# Design review: a minibinder against a PepSY domain-containing protein

The target is a PepSY domain-containing protein from a Gammaproteobacteria bacterium, and the chain shown may be a single domain of it. The binder is a minibinder of 90 residues.

Target sequence: MVSPTWLLLPKLALAESDHDLARELKQAGDIMSLEKILEKAQQLHPGHVLEVELERKELRYIYEIETVDTRGNVWEMQFDAKTAELLNSNQEK

Starting binder sequence: SRIRFRFSPGGRVEYEDDDGNTIIADFDEAAARATVTVNGEVEEAPVEVDGNTMTLDYSNEDFVFFVRLSRAPGGSQYNLADAEALPRDQ

Backbone model:
Amino acid sequence: MVSPTWLLLPKLALAESDHDLARELKQAGDIMSLEKILEKAQQLHPGHVLEVELERKELRYIYEIETVDTRGNVWEMQFDAKTAELLNSNQEK
Amino acid sequence: SRIRFRFSPGGRVEYEDDDGNTIIADFDEAAARATVTVNGEVEEAPVEVDGNTMTLDYSNEDFVFFVRLSRAPGGSQYNLADAEALPRDQ
């Protein structure tokens, strides 16, 4: 009887989906990779990434990127995750 | 649902979601390893170090967890280059 290892991670026992379905959704381009979004964010406000948030509301995904530049200014940018369109850009205090 | 990644100087990446799951990855370039703490339980995982890039893939059957850090050539500070965290739906 040998199954204790994956029992040590039961907290994440989310209902499994077919791995082919998950790959199909990603290959279908449902959302842009974070790498692509970060490239756009760096073009707008270059800096070190502090935080990334991906919010999934029903069928919509929004990336929020927070960076700090060399002057210490913190920028927040929101992108549509499917199109990479910039939706909002604000400087934090 | 919502997921969040925070990146701290020194190579710590913190993941958090609305279900209360947390993953903390502390990268160690010299050791080519990361200490990965999943909901408080500590493990170690290999990190692929390739030039100016470090990659952690800590996926299992319940979720995908992937982080890539990069630095400028000749630079010393890593920045977040990519990350993915997808709970396996259903």

Complexes and binding changes alike come from a structure prediction model's judgement of the interface; nothing here is measured.

## The site

The binder sits against one edge strand of the target, His48 to Arg56, and the helices beside it. Two stretches of the binder do most of the work in the starting model.

The first is strand 1. The backbones of the binder's Ser1, Ile3, Phe5 and Phe7 hydrogen-bond with those of the target's Arg56, Leu54, Val52 and Leu50, so the two strands pair as neighbours in a sheet. Between them, the binder's Arg2, Arg4 and Arg6 reach the target's acidic residues Glu51, Glu53 and Glu55.

The second is strand 9 and the loop before it. There the binder's Gln77 and Asn79 meet the target around Gly47, His48 and Val49, Leu80 packs against Leu38 and Val49, and Asp82 hydrogen-bonds to the backbone of Glu35. On strand 8, the binder's Arg68 forms a salt bridge with Glu35.

Each variant below carries one substitution on the reference, meaning the best design so far. The starting design is the first reference.

## Valine 64 to aspartate

Val64 lies on the binder's strand 8 and has no steady contact with the target. The substitution swaps a greasy side chain for a small, negatively charged one.

Annotation for valine 64 to aspartate: predicted affinity-enhancing. The variant becomes the new reference.

Asp64 makes no steady contact in this model either, though the binder's pose shifts. The contacts therefore don't explain the gain. A negative charge may simply suit a neighbouring helix that carries Arg23 and Lys26, but that is a guess.

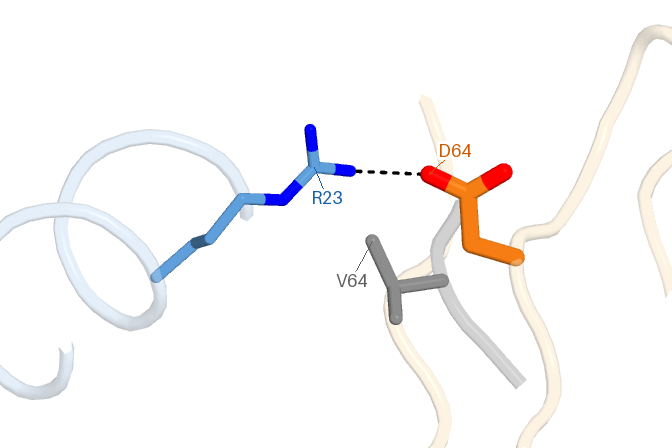
Valine 64 to aspartate in the binder, with the old side chain in gray, the new one in orange and the target's Arg23 in blue. Dashes in these pictures mark polar contacts in a single prediction; some don't hold up in repeat predictions, and the text doesn't count them.

## Arginine 4 to proline

In the reference, the binder's Arg4 sits mid-strand and forms salt bridges with the target's Glu51 and Glu53, lying against both. Proline is uncharged and rigid.

Tried arginine 4 to proline; binding to the target drops sharply, per the model. The reference stays as it was.

The model no longer settles on a trustworthy pose, so there are no new contacts to read. The likely reason is that proline fits poorly within a paired strand, and it also removes the positive charge facing two glutamates.

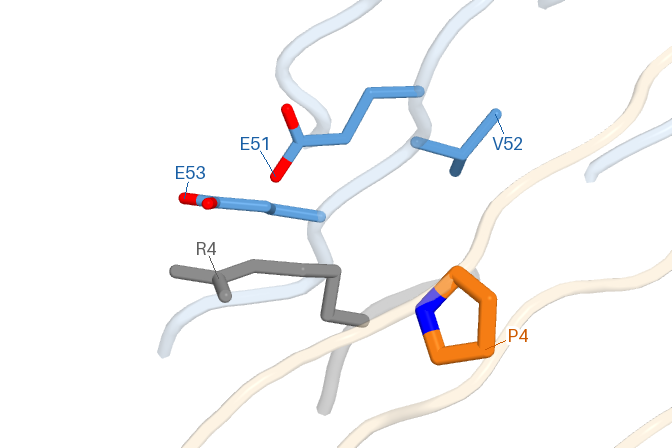
Arginine 4 to proline in the binder, laid onto the earlier pose, with the target's Glu51, Val52 and Glu53.

## Isoleucine 3 to leucine

The binder's Ile3 pairs through its backbone with the target's Leu54, and its side chain packs on that same leucine. Leucine keeps the size and the greasy character but changes the branching.

Isoleucine 3 to leucine in the binder: likely on par with the reference, which is kept.

The backbone pairing and the packing on Leu54 survive, and Leu3 also reaches the target's Leu21 as the pose shifts. One hydrophobic side chain probably does much the same job as another here, and the extra contact brings no visible benefit.

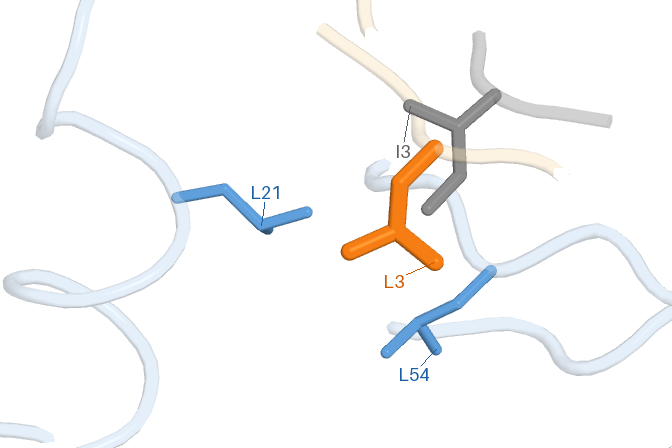
Isoleucine 3 to leucine in the binder, with the target's Leu21 and Leu54.

## Arginine 88 to tyrosine

Arg88 is in the loop at the binder's C-terminal end and has no steady contact with the target. Tyrosine trades its charge for an aromatic ring.

Against the reference, arginine 88 to tyrosine likely ties on binding, and the reference carries on unchanged.

Tyr88 only grazes the target's Arg23. Elsewhere, the binder's Arg2 loses its salt bridge with Glu53. So slight a new contact probably adds little.

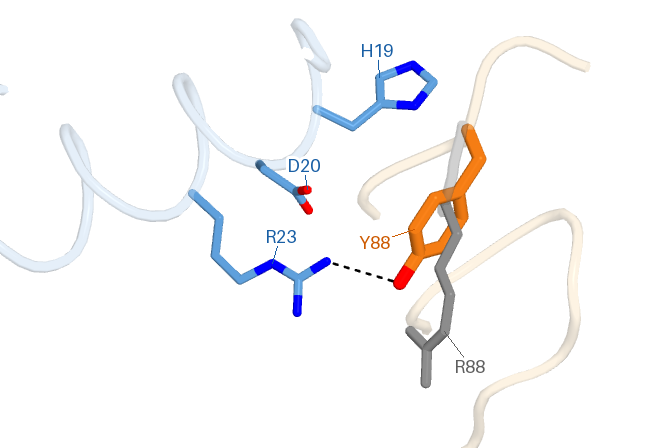
Arginine 88 to tyrosine in the binder, with the target's His19, Asp20 and Arg23.

## Alanine 81 to serine

Ala81 sits on strand 9 between Leu80 and Asp82, and makes only light contact with the target's Glu35 and Leu38. Serine adds a single hydroxyl.

Annotation for alanine 81 to serine: predicted affinity-neutral. The reference is retained.

Ser81 has the same light contacts. The pose shifts, and two contacts disappear elsewhere: the salt bridge from the binder's Arg6 to Glu51, and the packing of Leu80 on Leu38. The substitution is probably tolerated because serine is nearly as small as alanine.

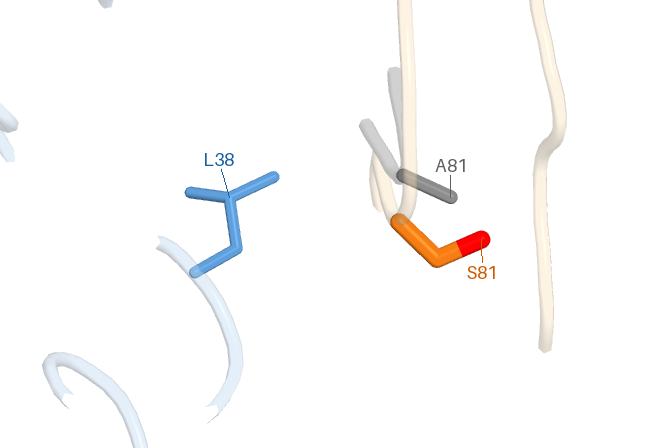
Alanine 81 to serine in the binder, with the target's Leu38.

## Aspartate 89 to serine

Asp89, in the C-terminal loop, lightly touches the target's Asp18 and His19. Serine is smaller and carries no charge.

Tried aspartate 89 to serine; binding to the target holds about steady, per the model. The reference does not change.

Ser89 has no steady contact, and the pose shifts. The touch that is lost was slight to begin with, which probably explains why losing it costs so little.

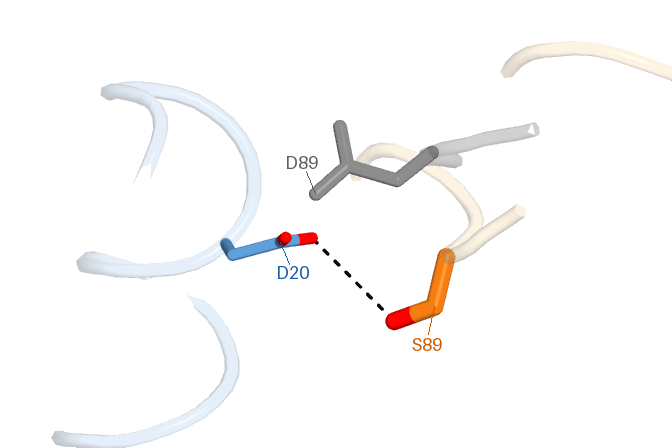
Aspartate 89 to serine in the binder, with the target's Asp20.

## Proline 87 to arginine

Pro87 is at the end of strand 9. It packs on the target's Leu14 in the starting model but has no steady contact in the reference. Arginine brings length and a positive charge.

Proline 87 to arginine in the binder: likely on par with the reference, which stays in place.

Arg87 finds no steady partner on the target, although the pose shifts. With no contact before or after, a flat result is unsurprising.

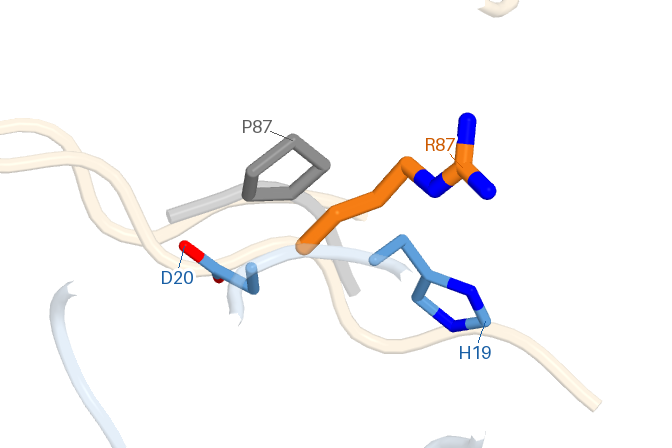
Proline 87 to arginine in the binder, with the target's His19 and Asp20.

## Asparagine 79 to aspartate

Asn79 opens strand 9. Its side chain hydrogen-bonds to the backbone of the target's Gly47 and Val49, and it packs on His48. Aspartate has nearly the same shape but carries a negative charge.

Against the reference, asparagine 79 to aspartate likely loses on binding, so the reference stands.

Asp79 keeps its bond to the backbone of Val49 and its packing on His48. It also packs on Val49 and hydrogen-bonds to Gln42, but the bond to Gly47 is gone. Leu80 no longer packs on Leu38 either. Losing the neutral amide, and the Gly47 bond with it, is the likeliest cause.

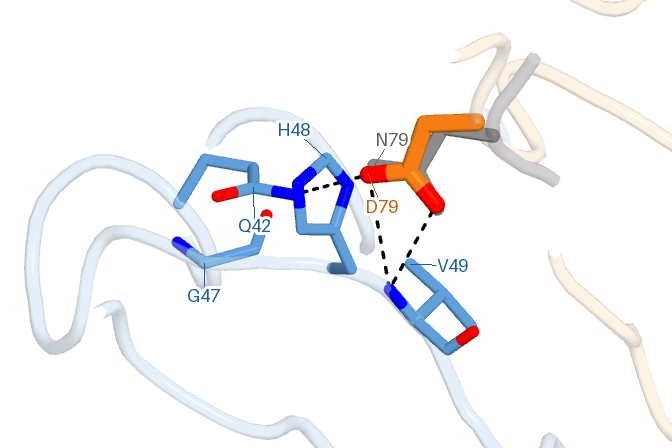
Asparagine 79 to aspartate in the binder, with the target's Gln42, Gly47, His48 and Val49.

## Phenylalanine 5 to glutamine

Phe5 is at the centre of strand 1, where its backbone pairs with that of the target's Val52. Glutamine replaces a large aromatic side chain with a polar, flexible one.

Annotation for phenylalanine 5 to glutamine: predicted strongly affinity-reducing. The reference is untouched.

No reliable pose emerges for this variant. The recorded contact is a backbone one, which glutamine could also make in principle, so it doesn't explain the loss. The missing hydrophobic bulk is a plausible cause.

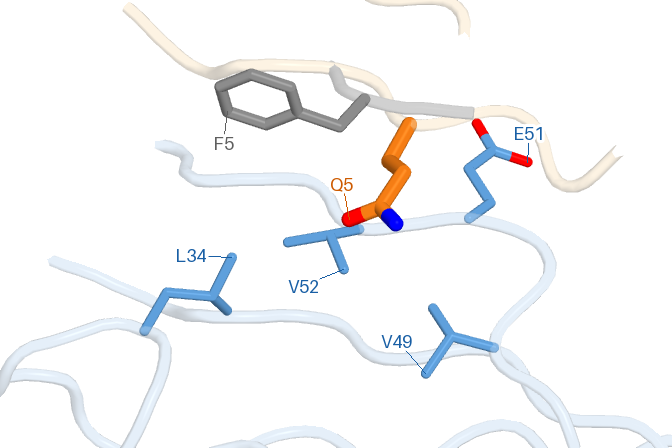
Phenylalanine 5 to glutamine in the binder, laid onto the earlier pose, with the target's Leu34, Val49, Glu51 and Val52.

## Leucine 86 to tyrosine

Leu86 is near the end of strand 9 and has no steady contact with the target. Tyrosine is larger and aromatic, with a polar hydroxyl.

Tried leucine 86 to tyrosine; binding to the target stays about level, per the model. The reference is kept.

Tyr86 packs on the target's Arg23 as the pose shifts. A single new contact at the margin of the interface is probably too little to matter.

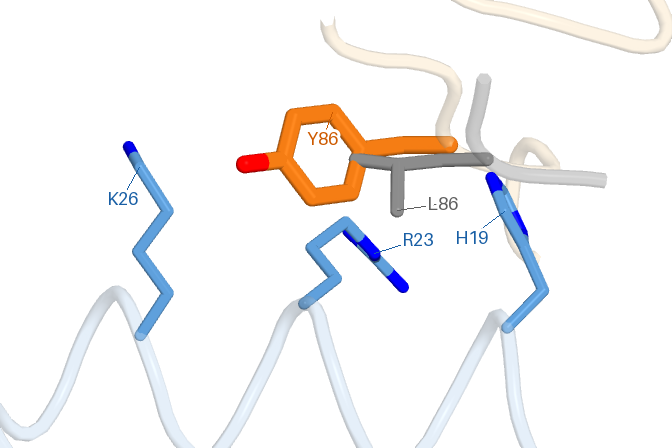
Leucine 86 to tyrosine in the binder, with the target's His19, Arg23 and Lys26.

## Phenylalanine 7 to glutamine

Phe7 is the last of the strand 1 residues that pair with the target, its backbone bonding to that of Leu50. The substitution is the same as the one at position 5, two residues further along.

Phenylalanine 7 to glutamine in the binder: likely on par with the reference, which remains the design to beat.

Gln7 keeps the backbone pairing with Leu50, packs on the target's His48, and adds a side-chain hydrogen bond to the backbone of Val49. In exchange, the binder's Gln77 loses its hydrogen bond to His48. The polar gains probably offset the lost aromatic ring and that bond.

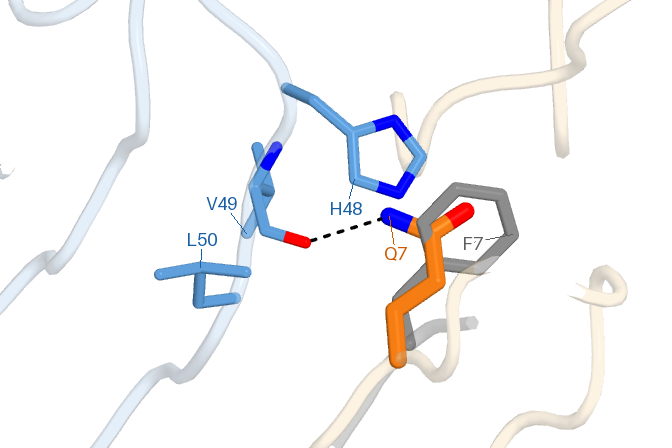
Phenylalanine 7 to glutamine in the binder, with the target's His48, Val49 and Leu50.

## Aspartate 82 to tyrosine

Asp82, on strand 9, hydrogen-bonds through its side chain to the backbone of the target's Glu35. It also packs on that residue, even though the two acidic groups lie close together. Tyrosine removes the charge clash but is far bulkier.

Against the reference, aspartate 82 to tyrosine likely loses on binding by a wide margin. The reference holds.

Tyr82 packs on the target's Leu34, and the binder's Asp89 gains a salt bridge with Arg23. Gone are the contacts with Glu35, the Arg6 salt bridge with Glu51 and the packing of Leu80 on Leu38. The last two also vanish in the serine 81 variant at no clear cost, so the lost bond to Glu35's backbone is the likelier culprit.

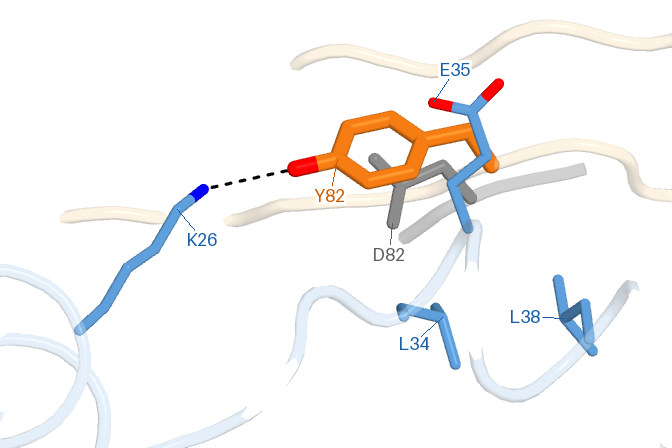
Aspartate 82 to tyrosine in the binder, with the target's Lys26, Leu34, Glu35 and Leu38.

## Leucine 80 to asparagine

Leu80 is the greasy contact of strand 9, packing on the target's Leu38 and Val49. Asparagine is similar in size but polar.

Annotation for leucine 80 to asparagine: predicted strongly affinity-reducing. The reference stays.

The binder takes up a different pose, in which Asn80 merely brushes the target's Leu34. A polar amide is probably a poor match for a hydrophobic patch.

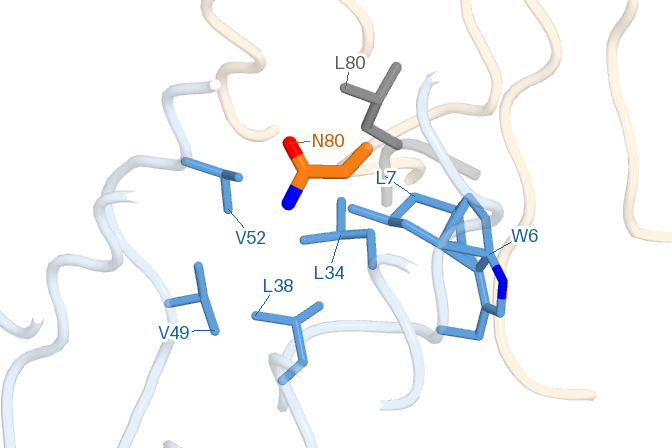
Leucine 80 to asparagine in the binder, the old binder laid onto the new pose, with the target's Trp6, Leu7, Leu34, Leu38, Val49 and Val52.

## Arginine 4 to lysine

This variant returns to Arg4 and its salt bridges with the target's Glu51 and Glu53. Lysine keeps the positive charge on a slimmer side chain.

Tried arginine 4 to lysine; binding to the target is about unchanged, per the model. The reference is not replaced.

Lys4 holds both salt bridges and packs on both glutamates, while the binder's Arg6 loses its own bridge to Glu51. Positive charge is probably what counts here, more than the particular group carrying it.

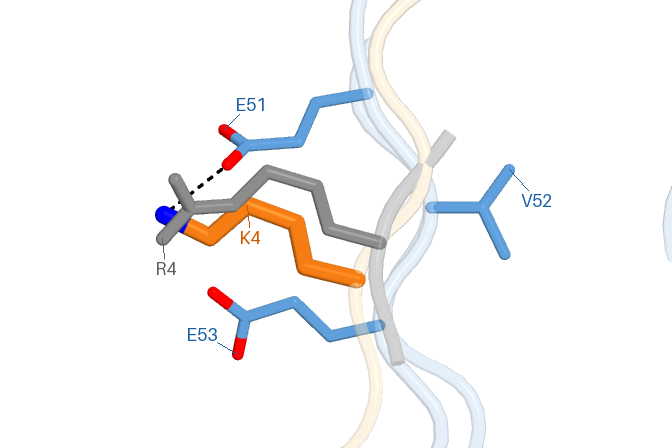
Arginine 4 to lysine in the binder, with the target's Glu51, Val52 and Glu53.

## Arginine 68 to asparagine

Arg68, on strand 8, forms a salt bridge with the target's Glu35. Asparagine is shorter and neutral.

Arginine 68 to asparagine in the binder: likely on par with the reference, which goes forward unaltered.

Asn68 has no steady contact. The binder's Phe7 and Pro9 now pack on His48, while Arg2 loses its salt bridge with Glu53 and Gln77 its hydrogen bond to His48. The new packing may make up for the lost polar contacts.

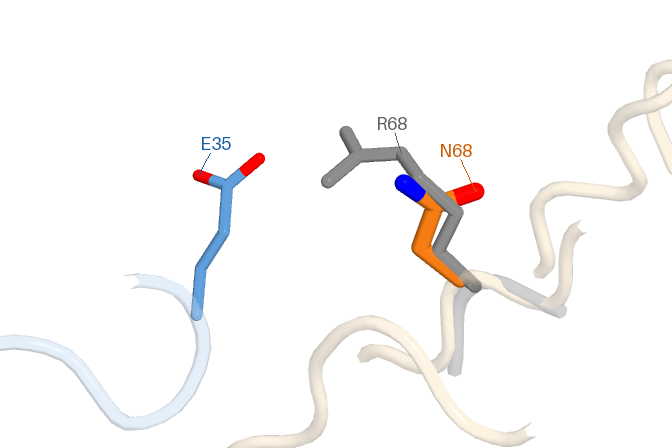
Arginine 68 to asparagine in the binder, with the target's Glu35.

## Alanine 83 to asparagine

Ala83 follows Asp82 on strand 9 and lightly touches the target's Leu34. Asparagine is larger and polar.

Against the reference, alanine 83 to asparagine likely loses on binding, and heavily. The reference remains.

Asn83 has the same light touch on Leu34, and the pose shifts. The contacts don't account for so large a drop. A bulkier, polar side chain may fit badly beside a leucine.

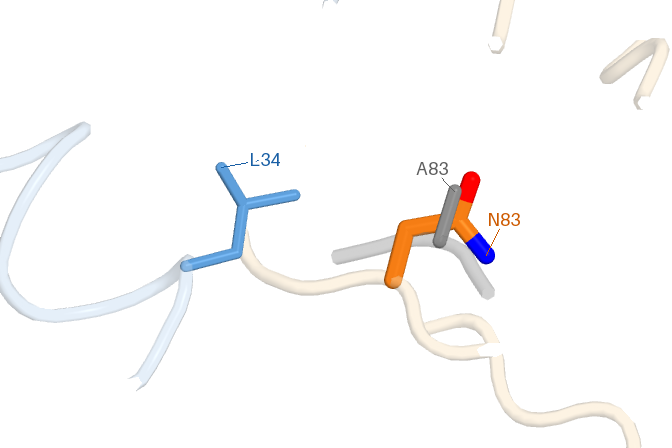
Alanine 83 to asparagine in the binder, with the target's Leu34.

## Asparagine 79 to glutamine

Here Asn79 changes again, with its bonds to the backbone of Gly47 and Val49 and its packing on His48 at stake. Glutamine keeps the amide but is one carbon longer.

Annotation for asparagine 79 to glutamine: predicted affinity-reducing. The reference is retained.

Gln79 hydrogen-bonds to the target's Gln42 and loses all three original contacts, and Leu80 again comes away from Leu38. The extra length probably carries the amide past its partners. The aspartate variant also gains Gln42 and loses Gly47, and it too is predicted to be worse.

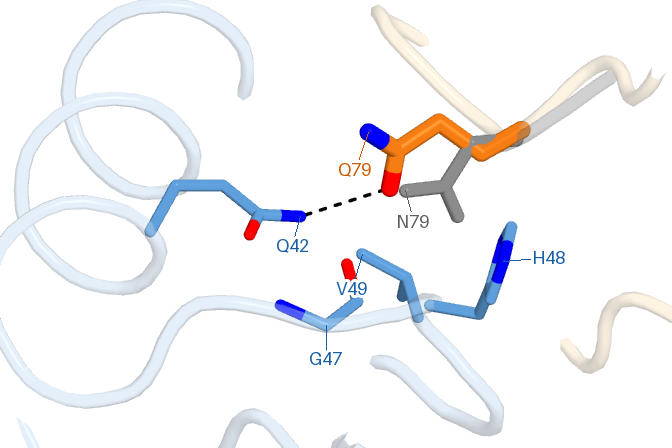
Asparagine 79 to glutamine in the binder, with the target's Gln42, Gly47, His48 and Val49.

## Leucine 86 to histidine

Leu86, still without a steady target contact, is replaced this time by a smaller, polar aromatic residue.

Tried leucine 86 to histidine; binding to the target shows little change, per the model. The reference is unchanged.

His86 has no steady contact either, though the pose shifts. As with tyrosine, the position probably lies too far from the main contacts to matter much.

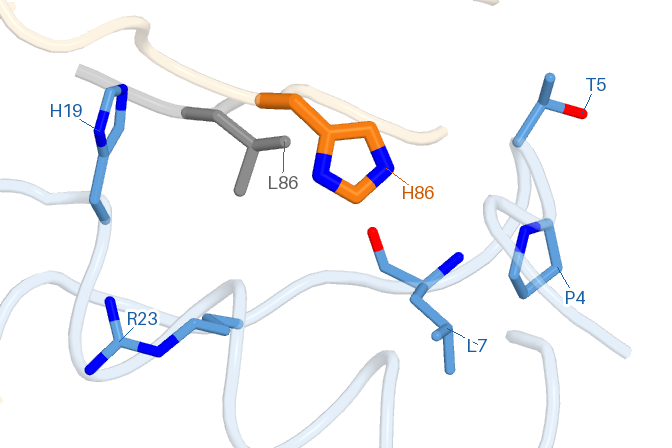
Leucine 86 to histidine in the binder, with the target's Pro4, Thr5, Leu7, His19 and Arg23.

## Isoleucine 3 to glutamine

Ile3 pairs with the target's Leu54 through its backbone and packs on it through its side chain. Glutamine is polar and gives up the greasy surface that leucine preserved.

Isoleucine 3 to glutamine in the binder: likely a better binder than the reference, and so the new reference.

Gln3 keeps the backbone pairing with Leu54 and loses the side-chain packing. No new contact explains the gain. A polar side chain may be more at home on a strand lined with charged residues.

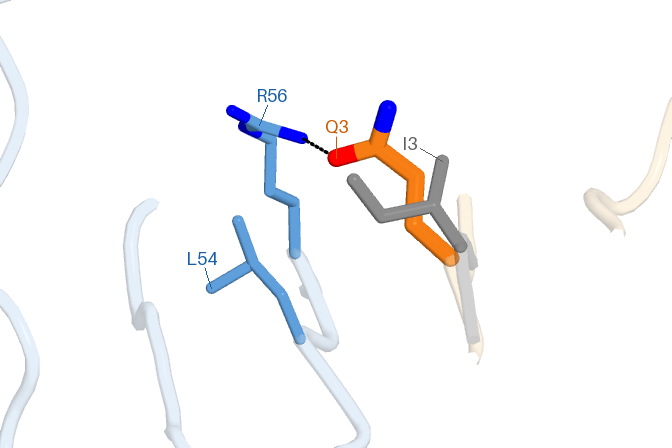
Isoleucine 3 to glutamine in the binder, with the target's Leu54 and Arg56.

## The final design

The best design carries two substitutions, valine 64 to aspartate and isoleucine 3 to glutamine. It is predicted to bind far better than the starting design, with a confidently modelled interface.

Final binder sequence: SRQRFRFSPGGRVEYEDDDGNTIIADFDEAAARATVTVNGEVEEAPVEVDGNTMTLDYSNEDFDFFVRLSRAPGGSQYNLADAEALPRDQ

The strand pairing is intact, and Arg4 and Arg6 still hold their glutamates. Asp64 now hydrogen-bonds to the target's His19 and packs on it, a contact absent when the substitution was first made. Arg2 no longer shows its salt bridges.

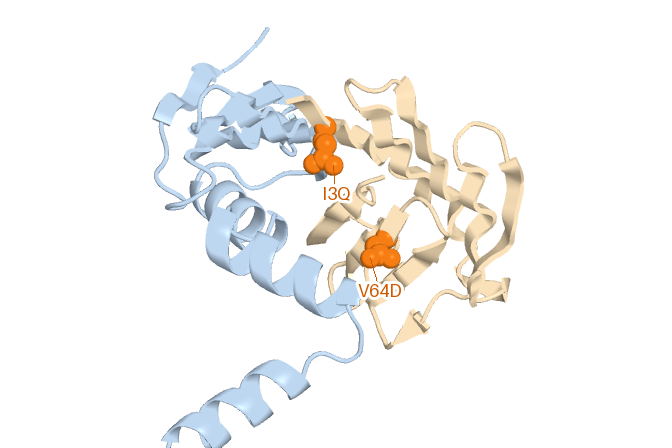
The whole final complex, with the target in pale blue, the binder in pale orange and the side chains that differ from the start as orange spheres.

## What this target wants from a binder

The predictions favor a binder strand that pairs with the target's strand from Leu50 to Arg56 and carries positive charge towards Glu51 and Glu53. At position 4, arginine and lysine serve about equally, while proline is predicted to be ruinous. Position 5 calls for phenylalanine over glutamine, yet position 7 accepts either, so strand 1 doesn't need an aromatic residue everywhere. At position 3, glutamine is favored, and leucine is no better than isoleucine.

Strand 9 is the least forgiving stretch. Position 79 favors asparagine, whose short, neutral amide reaches the backbone of Gly47 and Val49; added charge or added length is predicted to hurt. Position 80 favors leucine against Leu38 and Val49, and asparagine there should be avoided. Position 82 favors aspartate, with its bond to the backbone of Glu35, over tyrosine. Position 83 favors alanine over asparagine, for reasons the contacts leave open, while position 81 tolerates serine.

On strand 8, aspartate at position 64 is favored over valine, perhaps helped by His19. The salt bridge from Arg68 to Glu35 looks dispensable, since asparagine does about as well.

The tail from position 86 to 89 tolerates every substitution tried, so it offers freedom but has yet to yield a predicted gain. Arg6 and Gln77 touch the target in the final model but were never varied, so how much they matter remains open.